The binder covered a mostly helical surface of a Flavobacteriaceae methyltransferase, where aliphatic and aromatic side chains lay beside a basic patch.

Target sequence: MSTVCTPPFVYDLITKCFYDKANYPGYKTIIDYKAALLKNNNLIQVIDLGAGSQVMKQKERSISKMAKNAGSTNKRAKLLYRLSNYFKPENSLELGTSLGIATAALHLGNPQASITTIEGCPNISAFSKSNFEVFKLKKLRLLQVILMMKLNNLKPIVTI

Starting binder, a 63-residue minibinder: MIIDKGNVRYVGDEYSNGSVLLSMIDRRDDQIILQLEVEDEEHFYSLAEQFMQYTPEIEDALN

Co-folded model of the target and the binder:
């Protein structure tokens, strides 16, 4: 039996996406997005319901410190950009919007797709929704949805 | 299903129909890097093993 010689899925992903050295214009917007967060010293009340818990936990945190401690690095956000650009899913789901750095990267890498992002904290959700509008990021839906990616035609499929 | 190689974790979540959601996670900050649905547990392990062959490259890209 003869097999058509095509590159393996993982080899192509590593070489053409993870190691893609191109400098995409959207990277600047990602950098500006995070820079604005790092300069924002406003405080928000972080509410965490915990997985399966009925007990609410609240902590006050500054936006800038959240961006420093829990936000995606610029390098990581650029990788998410490249993954979104490589797979070009029609719909994407992000669990845990947080301040929206990864969300912005996923959007900018594939701006024609719909992205649904889920954030449990209402105060973080409200902030990130406002921040998406400031950066004019379109086709973003911030809600509570669990989606699955499928390995269909080697592209992720996110179902709402 | 959980397989670790270096700083990279591969988690498989099996659904009632037998399909598996593969998640590639950076163990250092628990960030999900990518998620792929595969047909079953056998395909999860096969794909994870293929990814693990490129652990240095993946870790370099994550840093």
């Amino acid at each position: 039996m003869s097999t058509v010689c095509t590159p393996p899925f993982v080899y192509d992903l590593i070489t053409k996406c993870f190691y893609d050295k191109a400098n995409y214009p959207g990277y600047k917007t990602i950098i500006d997005y995070k820079a604005a967060l790092l300069k924002n010293n406003n405080l928000i009340q972080v509410i965490d319901l915990g997985a399966g818990s009925q007990v609410m936990k609240q902590k006050e945190r500054s936006i800038s410190k959240m961006a420093k401690n829990a936000g995606s690095t610029n390098k990581r956000a650029k990788l998410l950009y490249r993954l979104s650009n490589y797979f070009k899913p029609e719909n994407s789901l992000e669990l845990g919007t947080s301040l929206g750095i990864a969300t912005a990267a996923l959007h900018l890498g594939n701006p024609q797709a719909s992205i649904t992002t889920i954030e449990g904290c209402p105060n973080i959700s409200a902030f990130s929704k406002s921040n998406f509008e400031v950066f004019k990021l379109k086709k973003l839906r911030l809600l509570q949805v669990i989606l699955m990616m499928k390995l269909n035609n080697l592209k992720p499929i996110v179902t709402i | 299903m959980i397989i670790d190689k270096g700083n990279v974790r591969y988690v498989g979540d099996e659904y009632s129909n037998g399909s598996v959601l593969l998640s590639m996670i950076d163990r250092r900050d628990d960030q999900i890097i990518l998620q792929l649905e595969v047909e079953d547990e056998e395909h999860f392990y096969s794909l994870a093993e293929q990814f693990m062959q490129y652990t240095p490259e993946i870790e370099d890209a994550l840093n």

The binder's first helix lay along the target's Val10, Ile14 and Tyr19, while its third and fourth strands met the target's Phe9, Phe18, Phe87 and Arg76. All structures and outcomes here were computed, and no affinity was measured. Every change was to the binder, and each mutant was built on and compared with the reference, the best design up to then.

For binding, Glu41Lys, Glu57Met and Asp60His together were predicted to be beneficial. All three lay in the first helix, though position 41 had no steady contact either way. Met57 kept glutamate's packing against the target's Ile14 and Tyr19 and added a backbone hydrogen bond to Tyr19. His60 packed against that tyrosine, where aspartate had hydrogen-bonded, and binder Ala61 reached it too. Less acidic surroundings may have suited the ring, but no change was isolated. This became the reference.

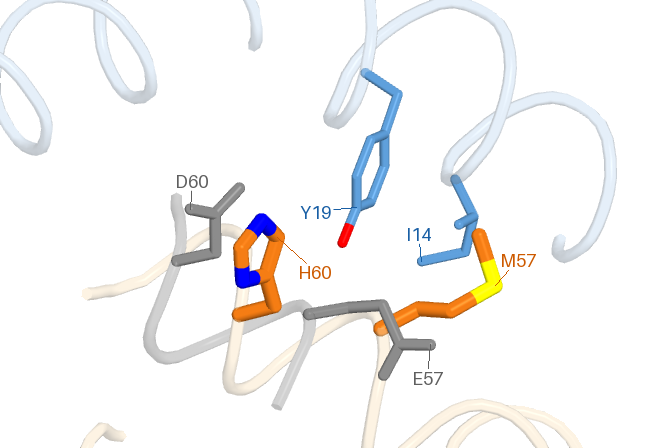
Glu57Met and Asp60His by the target's Ile14 and Tyr19, with old side chains gray, new ones orange and target residues blue. Only one of the repeated predictions is pictured each time, with dashes for its possible hydrogen bonds; the text counts only contacts that most of the models share.

Asp13Ser, Leu34Phe and Ile58Met were modeled next and appeared to impair binding. Position 13, on the second strand, stayed out of contact. On the fourth strand, Phe34 added the target's Leu13 to leucine's partners, Phe18 and Leu83. Helical Met58 also reached Phe18, while binder Met24 lost it, perhaps crowded out.

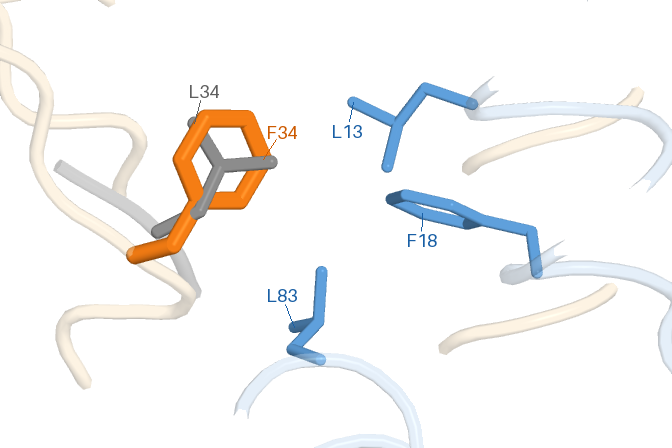
Leu34Phe with the target's Leu13, Phe18 and Leu83.

As I read the prediction, Asp13Arg with Leu34Tyr was a large loss for binding. No reliable complex emerged. Since position 13 had been out of contact, I suspected the tyrosine, which brought bulk and a hydroxyl to leucine's nonpolar site.

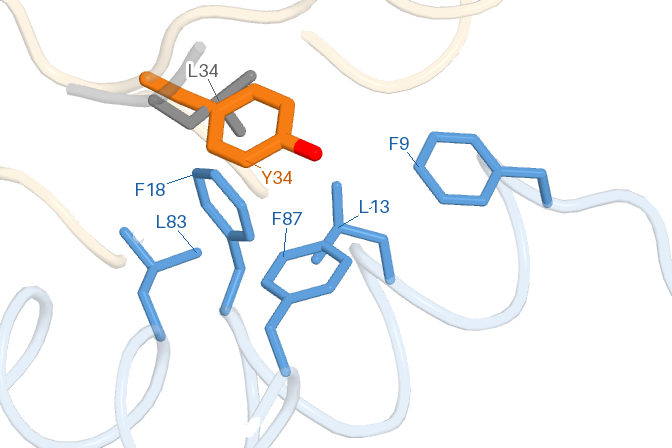
Leu34Tyr among the target's Phe9, Leu13, Phe18, Leu83 and Phe87.

The complex bearing Leu34Ser and Leu36Phe was predicted to be far looser than the reference. Small, polar Ser34 kept the target's Leu83 but lost Phe18. Further along the strand, Phe36 retained the target's Phe9 and Phe87 and added Leu13. The binder shifted, and its Ile33 and Leu62 lost contacts with the target's Arg76.

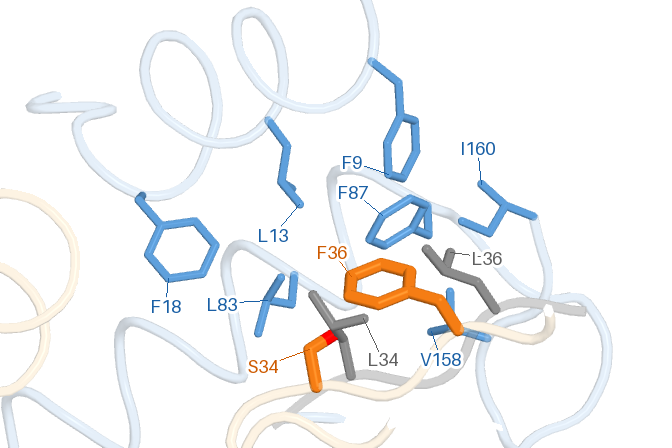
Leu34Ser and Leu36Phe with the target's Phe9, Leu13, Phe18, Leu83 and Phe87.

Met24Leu, Leu34Gln and Leu47Tyr were introduced, and the computed outcome was a steep decline. Both third-strand Leu24 and Gln34 lost the target's Phe18, the glutamine placing its amide by Leu83 and Phe87. Helical Tyr47 added the target's Val10 to its Phe9 contact, apparently too little to compensate.

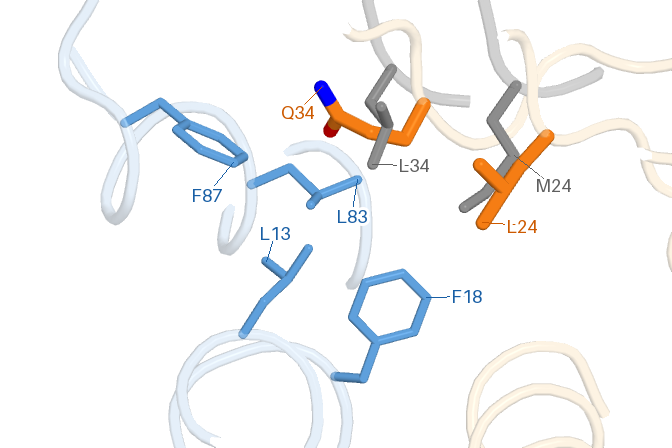
Met24Leu and Leu34Gln by the target's Leu13, Phe18, Leu83 and Phe87.

For predicted binding, Asp13Ser with Gln31Met was strongly detrimental. Position 13 again made no steady contact. Gln31, on the fourth strand, had hydrogen-bonded to the target's Ser72 and Arg76, whereas methionine only rested against Arg76. Binder Leu62 also lost its backbone bond to that arginine. The missing amide seemed the likeliest cause.

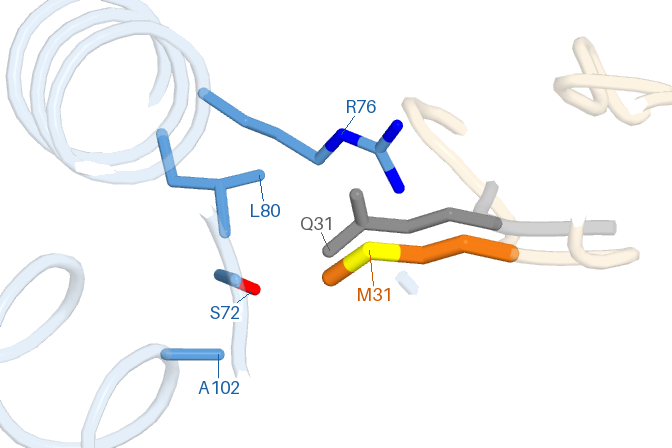
Gln31Met near the target's Ser72 and Arg76.

The helix changes Gln50Phe, Met57Trp and His60Met, once modeled, appeared to impair binding severely. The original residues had covered the target's Val10, Ile14 and Tyr19, but the mutant could not be placed with confidence. Two new rings may have been too bulky, though nothing singled out a cause.

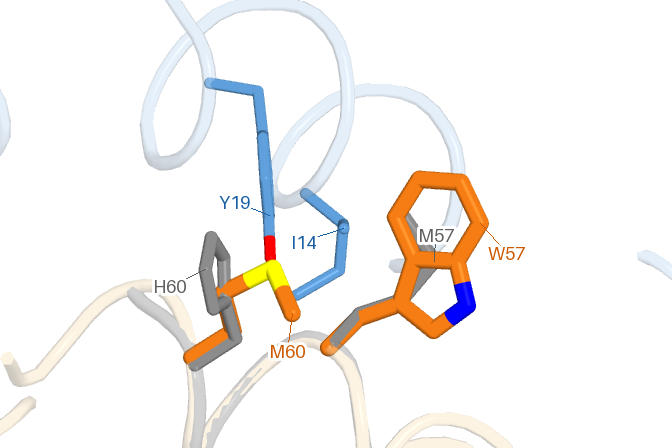
Met57Trp and His60Met overlaid on the reference pose, by the target's Ile14 and Tyr19.

I read Leu36Trp with Phe51Ile as a major predicted loss. Leu36 had sat against the target's Phe9 and Phe87, and helical Phe51 against Val10 and Leu13. Enlarging one and shrinking the other may have spoiled the fit, but there was no trustworthy structure to check.

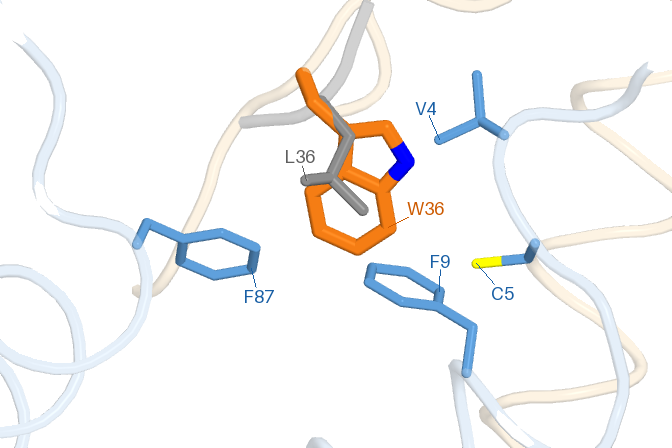
Leu36Trp near the target's Phe9 and Phe87.

With Asp13Ser and Asn63Ser, the modeled complex was likely no different in strength from the reference. Terminal Ser63 kept the backbone hydrogen bond to the target's Lys75, and Ser13 remained out of contact. This suggested that Asp13Ser had been harmless earlier, pointing further toward Gln31Met as that mutant's problem. The reference stayed.

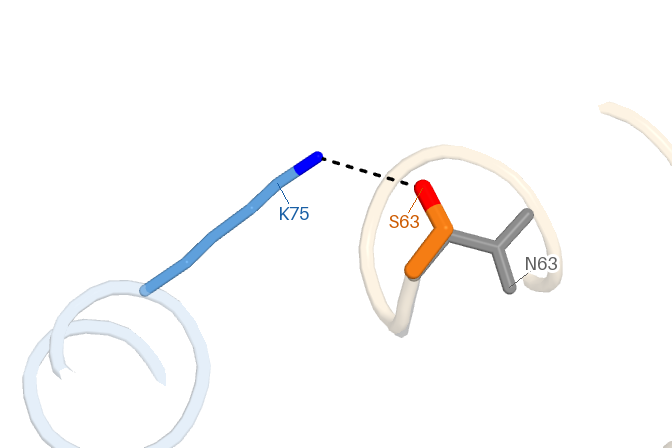
Asn63Ser beside the target's Lys75.

Val11Trp and Asn63Trp were made, and the predicted outcome was an improvement. Position 11, on the second strand, had no steady contact before or after. Trp63 gave up the backbone bond and only grazed the target's Lys75 and Arg76. Binder Arg28 no longer sat near the target's Arg76, possibly easing repulsion, but the contacts did not clearly explain the gain. Both changes entered the reference.

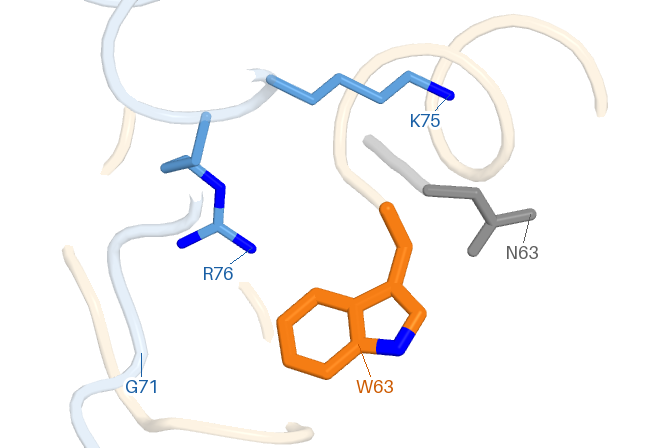
Asn63Trp near the target's Gly71, Lys75 and Arg76.

For binding, Ile33Trp, Gln50Asn and Ala61Gly were computed to be highly detrimental. No dependable arrangement was found. Ile33 had lain against the target's Arg76, Gln50 against Val10, and Ala61 against Phe18 and Tyr19. Added bulk on the strand, shorter reach or a helix loosened by glycine could each have contributed.

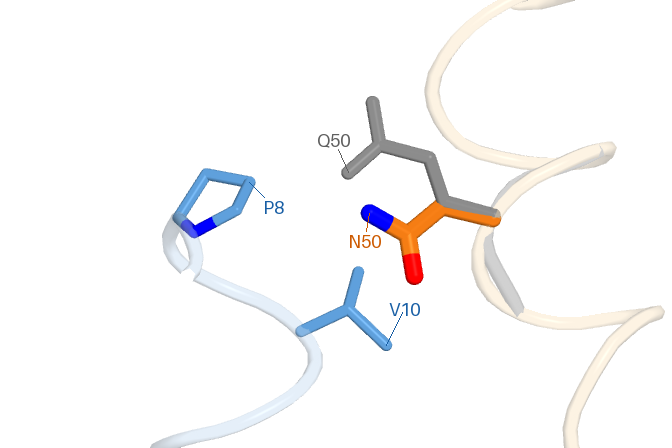
Gln50Asn overlaid on the reference pose, by the target's Pro8 and Val10.

Modeling Ile33Val, Leu36Pro and Leu62Phe appeared to leave binding essentially unaffected. Pro36 lost the target's Phe9 and Phe87, and binder Met24 and Leu34 lost Phe18. However, Val33 kept the target's Arg76 and added Leu79, while Phe62, at the helix end, kept its backbone bond and reached Phe18 and Leu79. New packing may have offset the losses. The reference was unchanged.

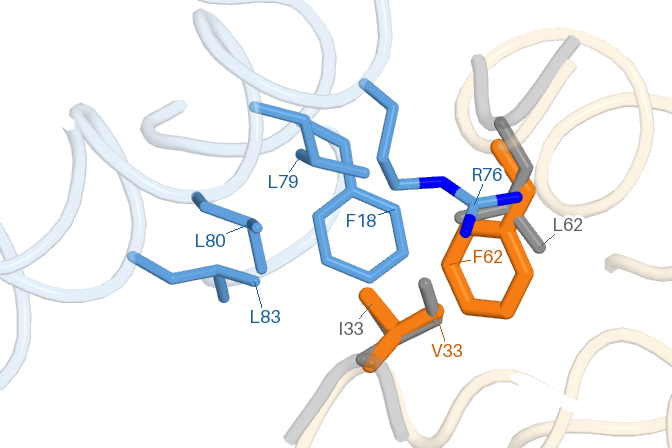
Ile33Val and Leu62Phe with the target's Phe18, Arg76 and Leu79.

The way I saw it, Ile33Arg with Glu37His was a heavy loss in predicted binding. Position 37, on the same strand, had no steady contact either way. Arg33 exchanged packing against the target's Arg76 for a backbone hydrogen bond. The binder moved, and its Asp26 and Asp29 lost their salt bridges to Arg76, plausibly disturbed by the added positive charge.

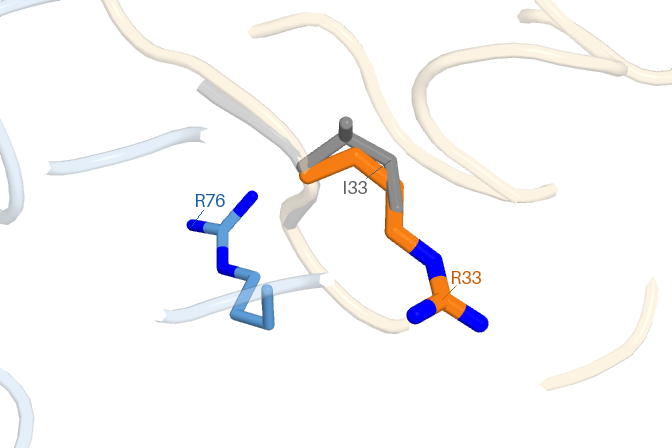
Ile33Arg beside the target's Arg76, with the old binder laid onto the new pose.

The complex carrying Leu34Asp, Leu36Ala and Ala61Ser was expected to be much looser than the reference. It yielded no credible binding mode. All three sites had met the target's aromatic rings, and burying a carboxylate by its Phe18 and Leu83 would probably have been especially costly.

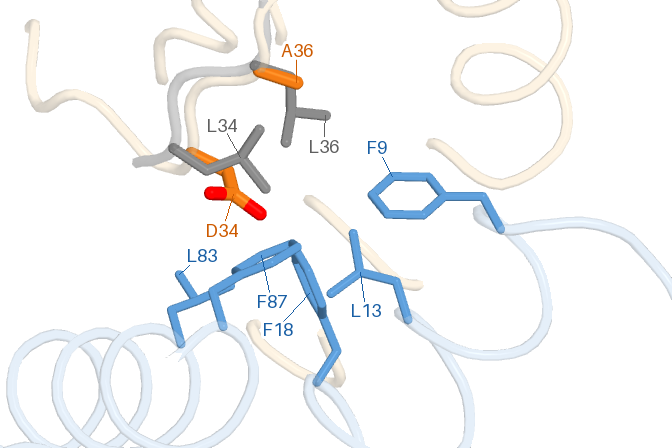
Leu34Asp and Leu36Ala overlaid on the reference pose, among the target's Phe9, Leu13, Phe18, Leu83 and Phe87.

Met57Lys, His60Asp and Trp63Asn were applied, and computed binding declined. Lys57 preserved methionine's contacts, and Asn63 only brushed the target. Asp60 traded packing on the target's Tyr19 for a hydrogen bond and formed a salt bridge with Lys75. The binder shifted, and its Ala61 lost Tyr19, suggesting that the polar gains did not replace packing around that ring.

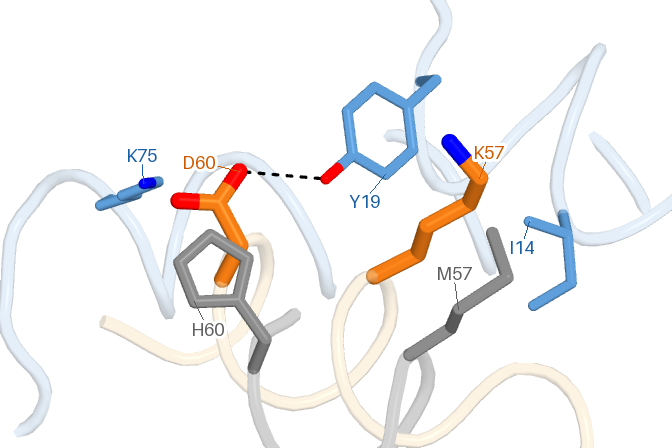
Met57Lys and His60Asp with the target's Ile14, Tyr19 and Lys75.

For binding, Trp11Val, Leu36Phe and Trp63Asn were predicted to be very detrimental. Phe36 kept the target's Phe9 but lost Phe87, and binder Arg28 again approached the target's Arg76. The two reversions restored the previous reference except at position 36, so a drop this large suggested that phenylalanine itself fitted poorly.

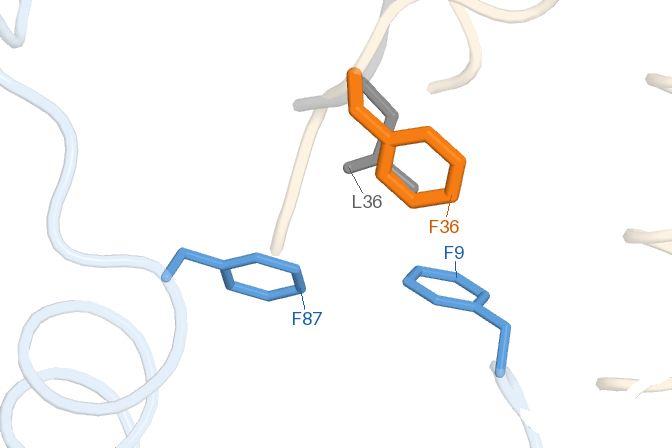
Leu36Phe by the target's Phe9 and Phe87.

The best design carried Val11Trp, Glu41Lys, Glu57Met, Asp60His and Asn63Trp. It was predicted to bind far better than the start, with a confidently modeled interface.

Final binder: MIIDKGNVRYWGDEYSNGSVLLSMIDRRDDQIILQLEVEDKEHFYSLAEQFMQYTPMIEHALW

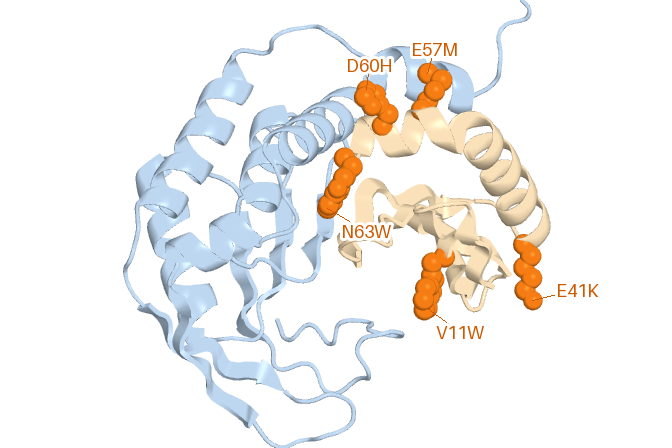
The final complex, with the target pale blue, the binder pale orange and side chains differing from the start as orange spheres.

Against the target's nonpolar face, the predictions favored leucine at binder position 34, since every mutant with an aromatic or polar replacement fared worse. They also favored Leu36 over larger rings, although proline was tolerated alongside new packing elsewhere. Binder Phe51, Tyr54 and Ile58 covered the target's Val10 to Ile14 stretch and Met24 met Phe18, while Met57, His60 and Ala61 were the preferred set around Tyr19. At the target's Arg76, the predictions favored hydrogen bonding from binder Gln31, acidic Asp26 and Asp29, and a modest aliphatic side chain at 33, with added positive charge best avoided. The tryptophans at 11 and 63 were favored as a pair, for reasons that remained unclear.